Engineer: The target is a fibronectin type-III domain of human receptor-type tyrosine-protein phosphatase beta: AVKNIHISPNGATDSLTVNWTPGGGDVDSYTVSAFRHSQKVDSQTIPKHVFEHTFHRLEAGEQYQIMIASVSGSLKNQINVVGRTVPASVQGV

The starting design is a 91-residue minibinder: SYDPVSPEYRRQLFDALLEFAAALERRIAAGDPNAARIRGLLAQTRRAAENIRRGGESGEIVNNIPNIYAVADAIDPAIDREFNRIVARHQ

Co-folded model of the target and the binder:
């Protein structure tokens, strides 16, 4: 599995950036996925020498589960982490 | 809401997992070439549903779901998409 996982909205209401370092062994690619309320809302295959991905068009102030899977042939090893987008501005009405 | 694993969400997810388990059983009965791997996913799905029935911890309940998706996708992307459709219907 990957390690040193960091998730940051970095002030964003509609995106989350995740980065990691490789665990061990050979990796052909990574699969990164975002889930909201248990529904998979995005998934991407990431080249083996890339260790960062930004999910876009997310809902503000929402909790997402992020899965990072290391893929080698037919084998996968994954880890799940939680991130939150920044809430939308409080409306002063 | 502040609690992502409300009683209503637990019920919705439990129902989705049971529906998915039934779908996996139908694939096995129909002779899917991946039946052995699908039996493993079926067991995993049933364990996730049982964890909800027993009042399992919210974190464990929520974390089981991405793992089911990962196994489904590794077997057959169509199974992964079917699970996602089932989950969406129960929202």
């Amino acid at each position: 599995a990957v390690k040193n996982i960091h998730i940051s909205p970095n002030g964003a209401t509609d995106s989350l950036t995740v980065n990691w370092t490789p665990g061990g062994g050979d990796v052909d690619s990574y699969t990164v996925s975002a889930f909201r309320h248990s529904q998979k809302v995005d998934s991407q295959t990431i080249p083996k020498h890339v260790f960062e991905h930004t999910f876009h068009r997310l809902e503000a102030g929402e909790q997402y589960q992020i899965m990072i899977a290391s893929v080698s042939g037919s084998l996968k090893n994954q880890i799940n982490v939680v991130g939150r987008t920044v809430p939308a501005s409080v409306q002063g009405v | 809401s502040y609690d992502p694993v409300s009683p209503e969400y637990r019920r919705q997810l439990f129902d989705a997992l049971l529906e998915f388990a039934a779908a996996l059983e139908r694939r096995i009965a129909a002779g899917d070439p991946n039946a052995a791997r699908i039996r493993g996913l079926l067991a995993q799905t049933r364990r996730a549903a049982e964890n909800i029935r027993r009042g399992g911890e919210s974190g464990e309940i929520v974390n089981n779901i991405p793992n089911i998706y990962a196994v489904a996708d590794a077997i057959d992307p169509a199974i992964d998409r079917e699970f996602n459709r089932i989950v969406a219907r129960h929202q």

Where do they meet?

Analyst: Mostly on the target's strands, around F35, Q39, K40, Q65, M67, K76 and N80, and at its loop residues H37 and S38. The binder lays helix 3 across this surface, with helices 1 and 4 adding contacts. Every structure and effect I describe is a model's prediction, plausible but unconfirmed by experiment.

Engineer: Call the best design so far the template, beginning with this one. What does the binder mutation Y69S do?

Analyst: Predicted binding is far weaker. Y69, on helix 3, lies against the target's F35 and K40 and hydrogen bonds to its backbone at S38 and K40. With serine, the model cannot place the binder reliably. The small side chain presumably lacks both the ring's packing surface and the reach to deliver its hydroxyl.

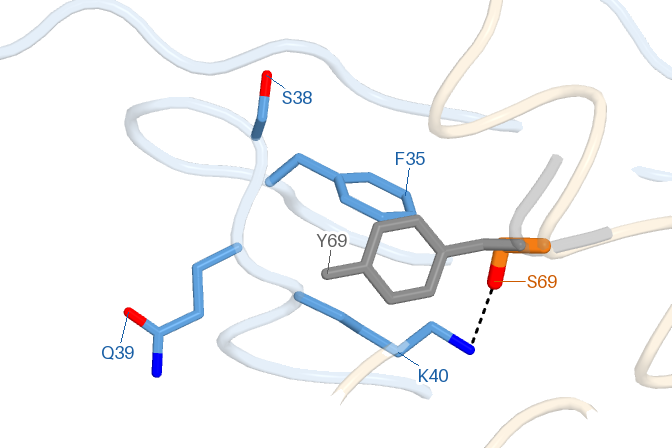
Y69S near target F35, S38, Q39 and K40, with the old side chain gray, the new one orange and target residues blue. Dashes in these pictures mark polar contacts in a single prediction; the text goes by what most predictions agree on, which may be fewer bonds.

Engineer: What about N84Y, on helix 4?

Analyst: It underperforms badly in silico. The asparagine rests against target K40 and hydrogen bonds to its backbone, while the tyrosine variant has no dependable binding arrangement. A short amide suits an exposed strand backbone, and a long ring probably cannot reproduce that geometry.

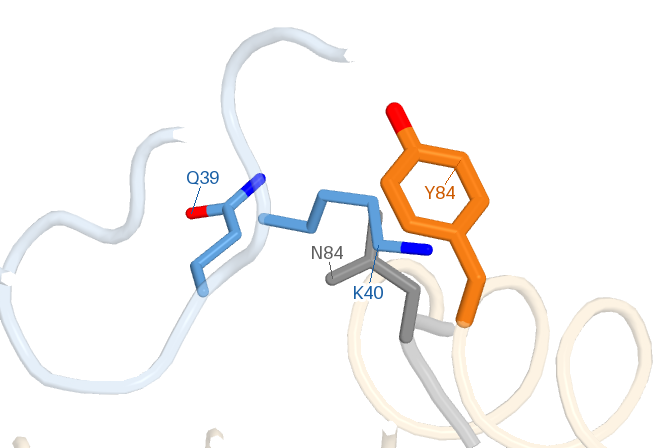
N84Y beside target Q39 and K40.

Engineer: And P66W/N67L, together on helix 3?

Analyst: Predicted affinity is lower. P66 sits against target F35, Q65 and N80, and N67 hydrogen bonds to that same N80. The variant's placement is uncertain. Tryptophan may be too bulky, and leucine's side chain cannot hydrogen bond, but the two effects cannot be separated.

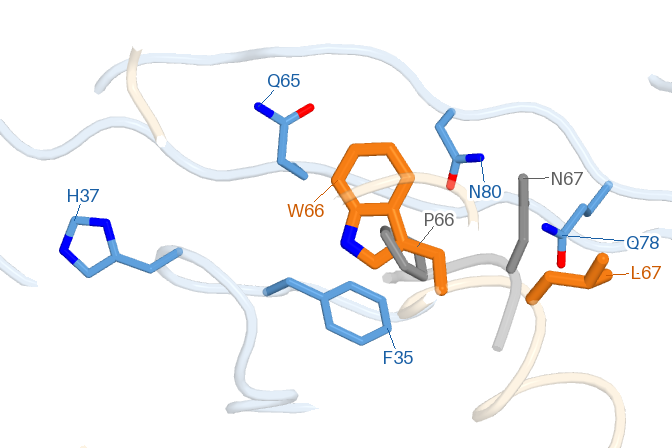
P66W/N67L with target F35, H37, Q65, Q78 and N80.

Engineer: How does P66L fare?

Analyst: It outperforms the starting design in silico and becomes the template. Leucine keeps proline's contacts with target F35 and N80, though not with Q65. Two hydrogen bonds also go, from the binder's V62 backbone to target Q65 and from its N67 to target N80. The contacts alone don't explain the gain; perhaps leucine fits the phenylalanine ring better, or suits the helix better than proline.

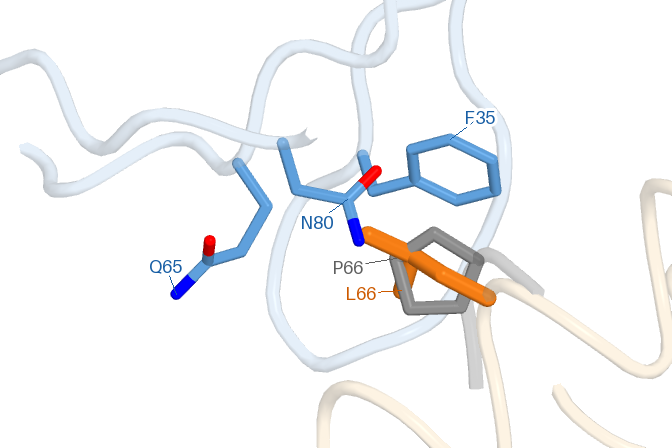
P66L against target F35, Q65 and N80.

Engineer: On that template, what comes of N84W?

Analyst: The variant is much less likely to bind, by the model. Asparagine's hold on the backbone of target K40 is given up, and no credible complex emerges. As with tyrosine, a large aromatic seems a poor substitute for a compact polar group.

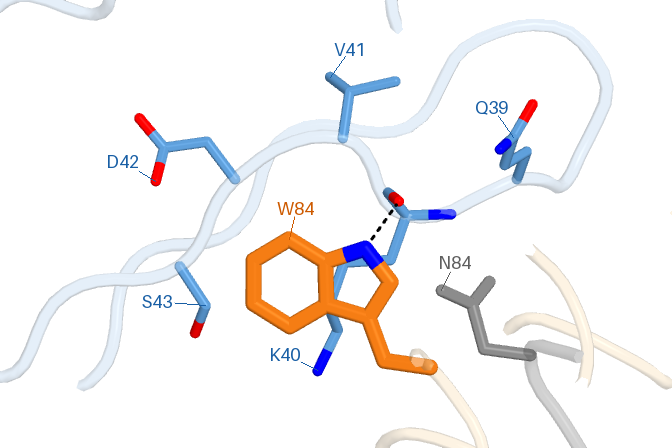
N84W alongside target Q39, K40, V41, D42 and S43.

Engineer: What does D3E/V71T do?

Analyst: The predicted effect is positive, and both mutations join the template. D3, in the binder's N-terminal loop, has no lasting target contact, whereas E3 lies against target Q63 and forms a salt bridge with target R84. The binder's Y2 also settles onto target Q65 and V82. Binder position 71, on helix 3, has no stable contact before or after. Glutamate's extra reach is a plausible cause, but neither mutation is tested alone.

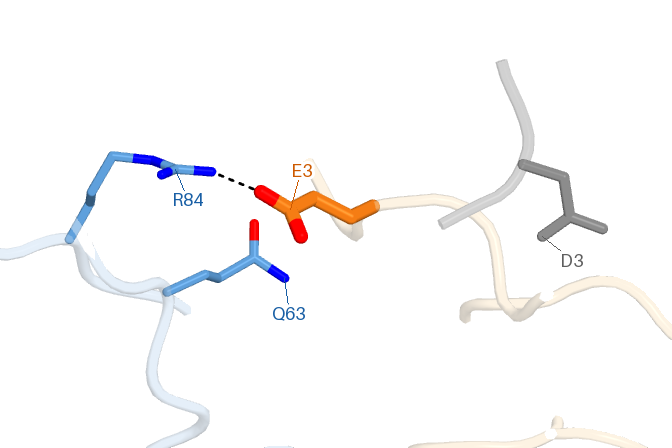
D3E near target Q63 and R84, with the old binder laid onto the new pose.

Engineer: And N84S?

Analyst: Predicted affinity is far lower. Serine hydrogen bonds to target Q39, but loses asparagine's packing and backbone bond at target K40. So bulk alone cannot explain the results at this position. The amide's particular length and bonding geometry appear to matter.

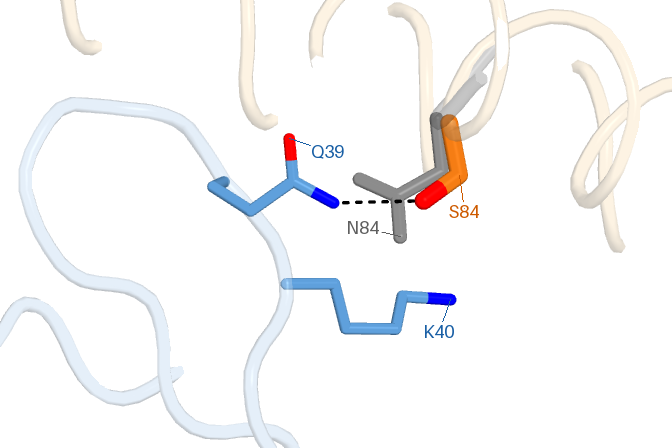
N84S next to target Q39 and K40.

Engineer: What happens with V62Q/D80W?

Analyst: The pair has a strongly negative predicted effect. In the template, V62 on helix 3 touches target Q65, and D80 on helix 4 forms a salt bridge with target K40. The variant has no trustworthy placement. Losing the charge pair is a reasonable suspect, although swapping valine for a longer, polar residue may contribute.

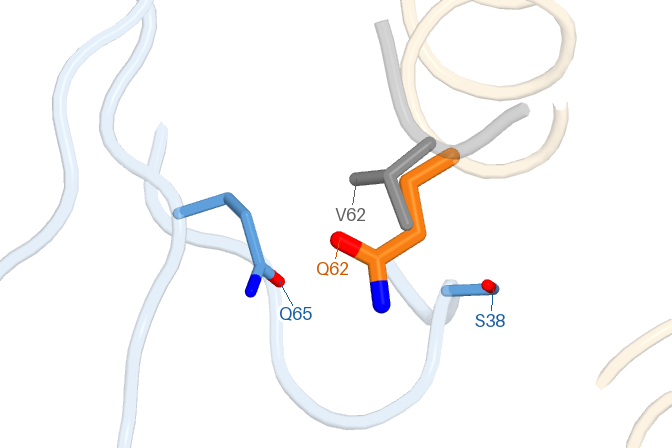
V62Q with target S38 and Q65.

Engineer: How about D80E?

Analyst: Predicted binding is essentially unchanged, so the template keeps D80. Glutamate preserves the salt bridge to target K40, while the binder's A70 loses a contact with target Q78. The flexible lysine can apparently meet an acid of either length.

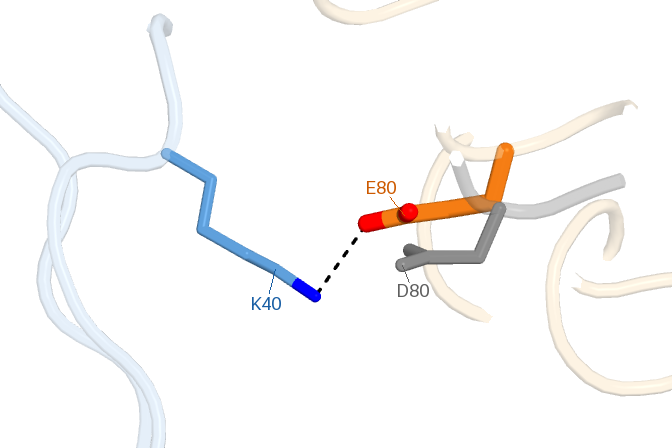
D80E beside target K40.

Engineer: What does Y69I give?

Analyst: Much weaker predicted binding. The template's tyrosine lies against target F35 and K40 and bonds to the target backbone at S38; with isoleucine, the model finds no convincing complex. Hydrophobicity alone seems insufficient, since isoleucine offers neither a flat ring nor a hydroxyl.

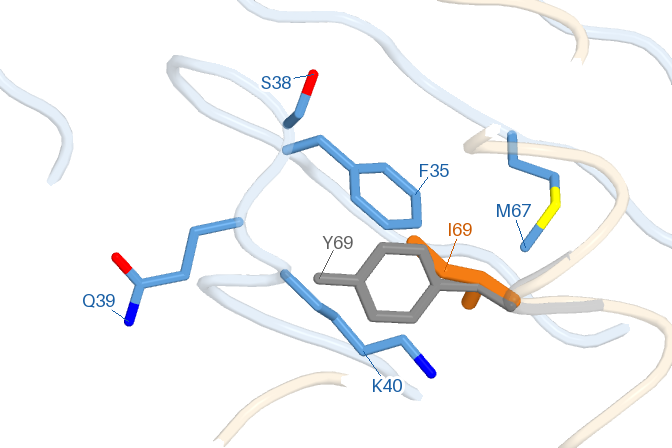
Y69I laid onto the earlier design's pose, with target F35, S38, Q39, K40 and M67.

Engineer: And D73A/N84W?

Analyst: In silico it underperforms by a wide margin. It removes both the salt bridge from D73, on helix 3, to target K76 and the amide that bonds to the backbone of target K40. The binder's position becomes unreliable. N84W is already very damaging alone in an earlier template, so this says little about D73A.

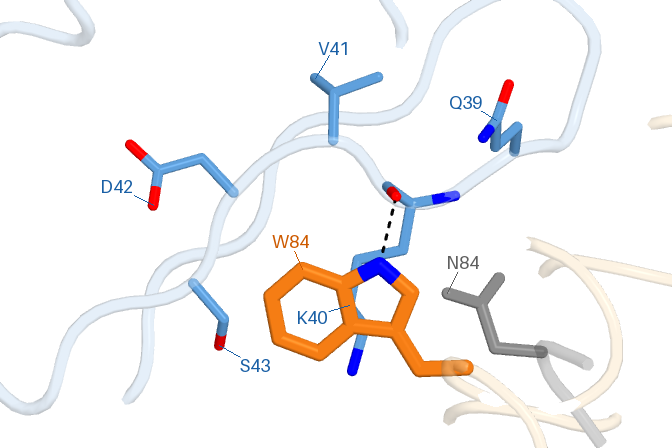
N84W near target Q39, K40, V41, D42 and S43.

Engineer: What about Y2V, in the N-terminal loop?

Analyst: Predicted affinity stays about level, and the template is unchanged. Tyrosine rests on target Q65 and V82, whereas valine only grazes target Q63 and Q65. The ring's packing apparently adds little, perhaps because a chain end is mobile.

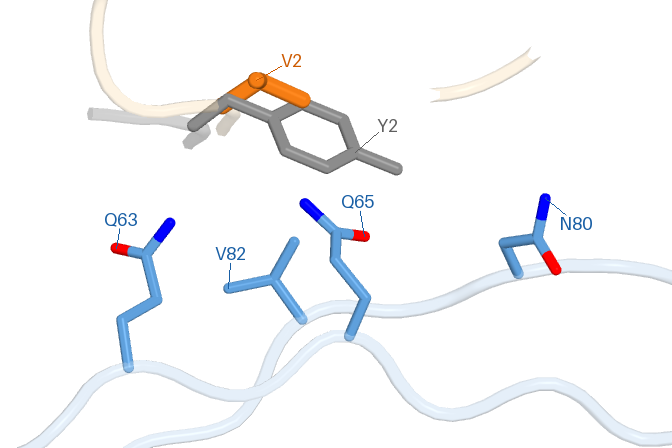
Y2V with target Q63, Q65, N80 and V82.

Engineer: How does L66I compare?

Analyst: It is less likely to bind, by the model. In this template leucine contacts target F35, Q65 and N80. Isoleucine keeps those and adds target M67, but the binder's A70 loses its own contact with that methionine. Branching next to the backbone may shift how helix 3 sits, so a new contact need not be a gain.

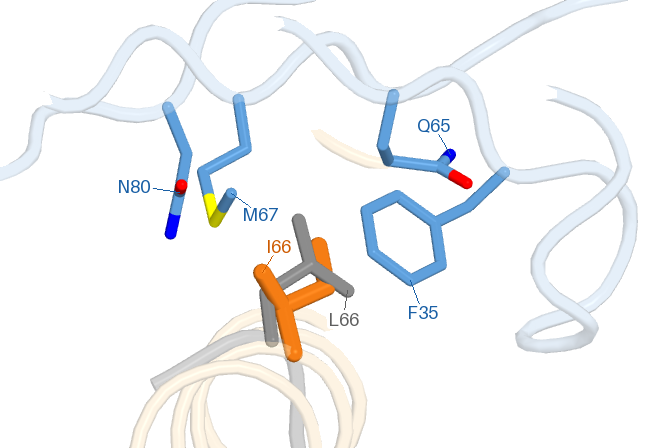
L66I against target F35, Q65, M67 and N80.

Engineer: What is the effect of E3I/N67R?

Analyst: The predicted effect is negative. E3 touches target Q63 and pairs with target R84, while the uncharged isoleucine lies on target Q65 instead. On helix 3, N67 hydrogen bonds to target Q78 in this template, and arginine merely brushes it. Each mutation sacrifices a polar interaction, and either or both could be responsible.

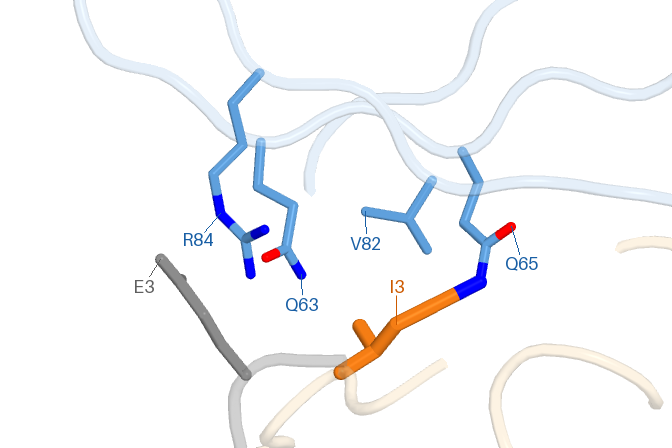
E3I near target Q63, Q65, V82 and R84.

Engineer: And L66Y?

Analyst: Predicted binding is much weaker. Leucine's packing against target F35, Q65 and N80 gives way to a complex the model cannot settle. The space probably suits a medium aliphatic side chain better than a large ring, which also fits the earlier variant containing P66W.

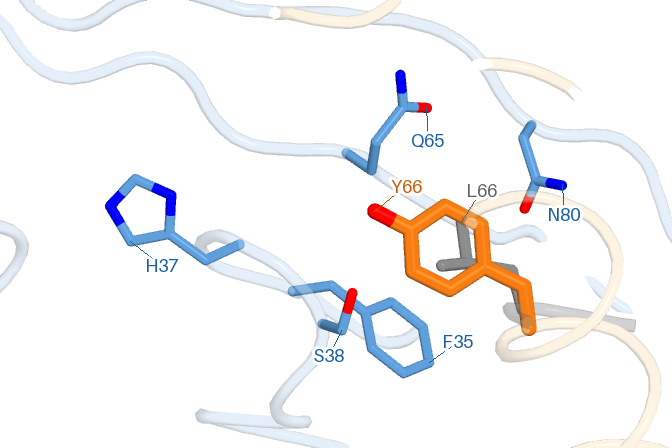
L66Y with target F35, H37, S38, Q65 and N80.

Engineer: What does D73W do?

Analyst: It lowers predicted affinity. Aspartate's salt bridge with target K76 is replaced by tryptophan packing against the target's V71, and the binder's E3 no longer rests on target Q63. The new hydrophobic contact apparently does not repay those losses.

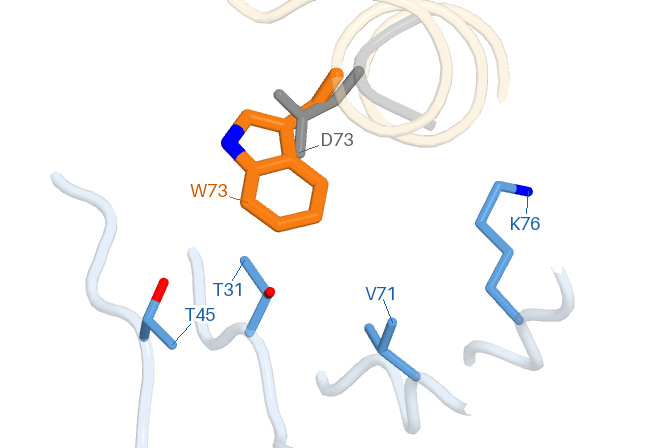
D73W among target T31, T45, V71 and K76.

Engineer: How about Y9R, on helix 1?

Analyst: Predicted affinity is higher, and this variant becomes the template. Tyrosine lies against target H37 and hydrogen bonds to the target's H37 and S38 backbone and its S38 side chain. Arginine keeps only the H37 packing and backbone bond. Elsewhere, the binder's L13 meets target S38, its E3 backbone bonds to target Q63, and its Q91 trades a bond to the target's H37 backbone for one to target Q39. The benefit may come from this wider resettling around a more flexible side chain.

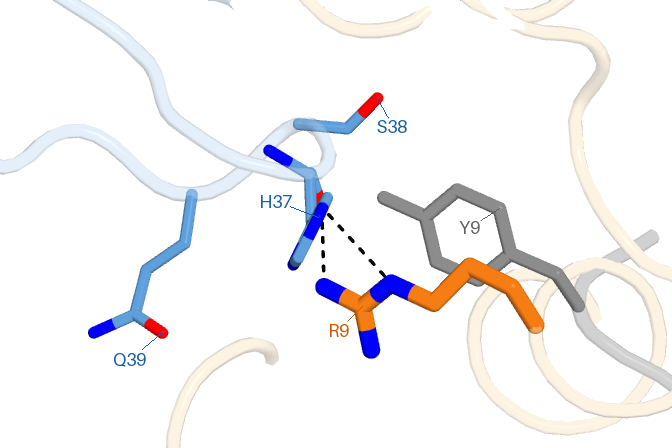
Y9R beside target H37, S38 and Q39.

Engineer: What happens with E3Q/Y69W?

Analyst: By the model, it is far less likely to bind. In the template, E3 touches target Q63 and bonds to it through its own backbone, while Y69 lies on target F35 and K40 and bonds to the latter's backbone. The variant has no reliable placement. The other substitutions of Y69 make tryptophan the likelier culprit, though E3Q cannot be cleared.

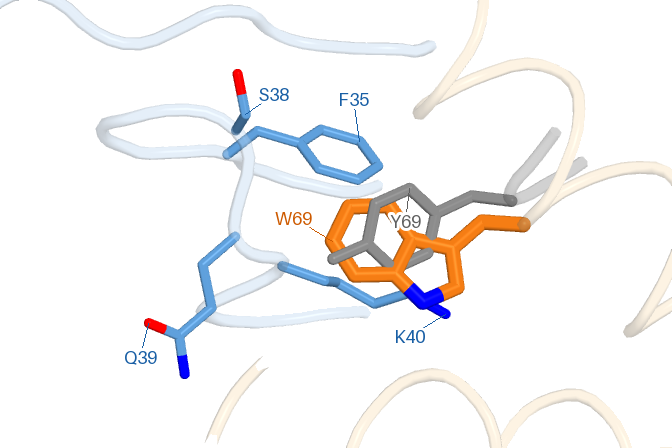
Y69W near target F35, S38, Q39 and K40.

Engineer: Which design comes out best overall?

Analyst: The one carrying D3E/Y9R/P66L/V71T: SYEPVSPERRRQLFDALLEFAAALERRIAAGDPNAARIRGLLAQTRRAAENIRRGGESGEIVNNILNIYATADAIDPAIDREFNRIVARHQ

Its predicted binding is far stronger than the starting design's, and the model is confident in its interface.

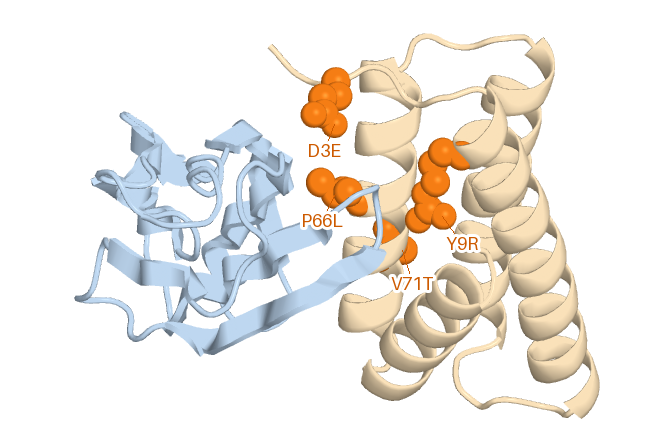
The whole final complex, with the target pale blue, the binder pale orange and side chains that differ from the start as orange spheres.

Engineer: So what does this target want from a binder?

Analyst: The predictions favor closely fitted packing on target F35, with polar partners around target K40. That means tyrosine at binder position 69, offering both a ring and a hydrogen bond to the target backbone, and leucine at 66, which finally touches target F35, Q65, M67 and N80. At binder position 84 they favor asparagine, bonded to the backbone of target K40. Acids suit binder positions 73 and 80, opposite target K76 and K40 respectively, with either aspartate or glutamate serving at 80.

At the edges, they favor arginine at binder position 9, against target H37. Glutamate at 3, beside target Q63, is favored jointly with threonine at 71, although its salt bridge to target R84 is absent from the final complex. Binder position 2 accepts tyrosine or valine.

They argue against replacing the binder's Y69 or N84 with either smaller or larger residues, putting an aromatic or isoleucine at 66, and trading the acids that face the target's lysines for hydrophobic bulk.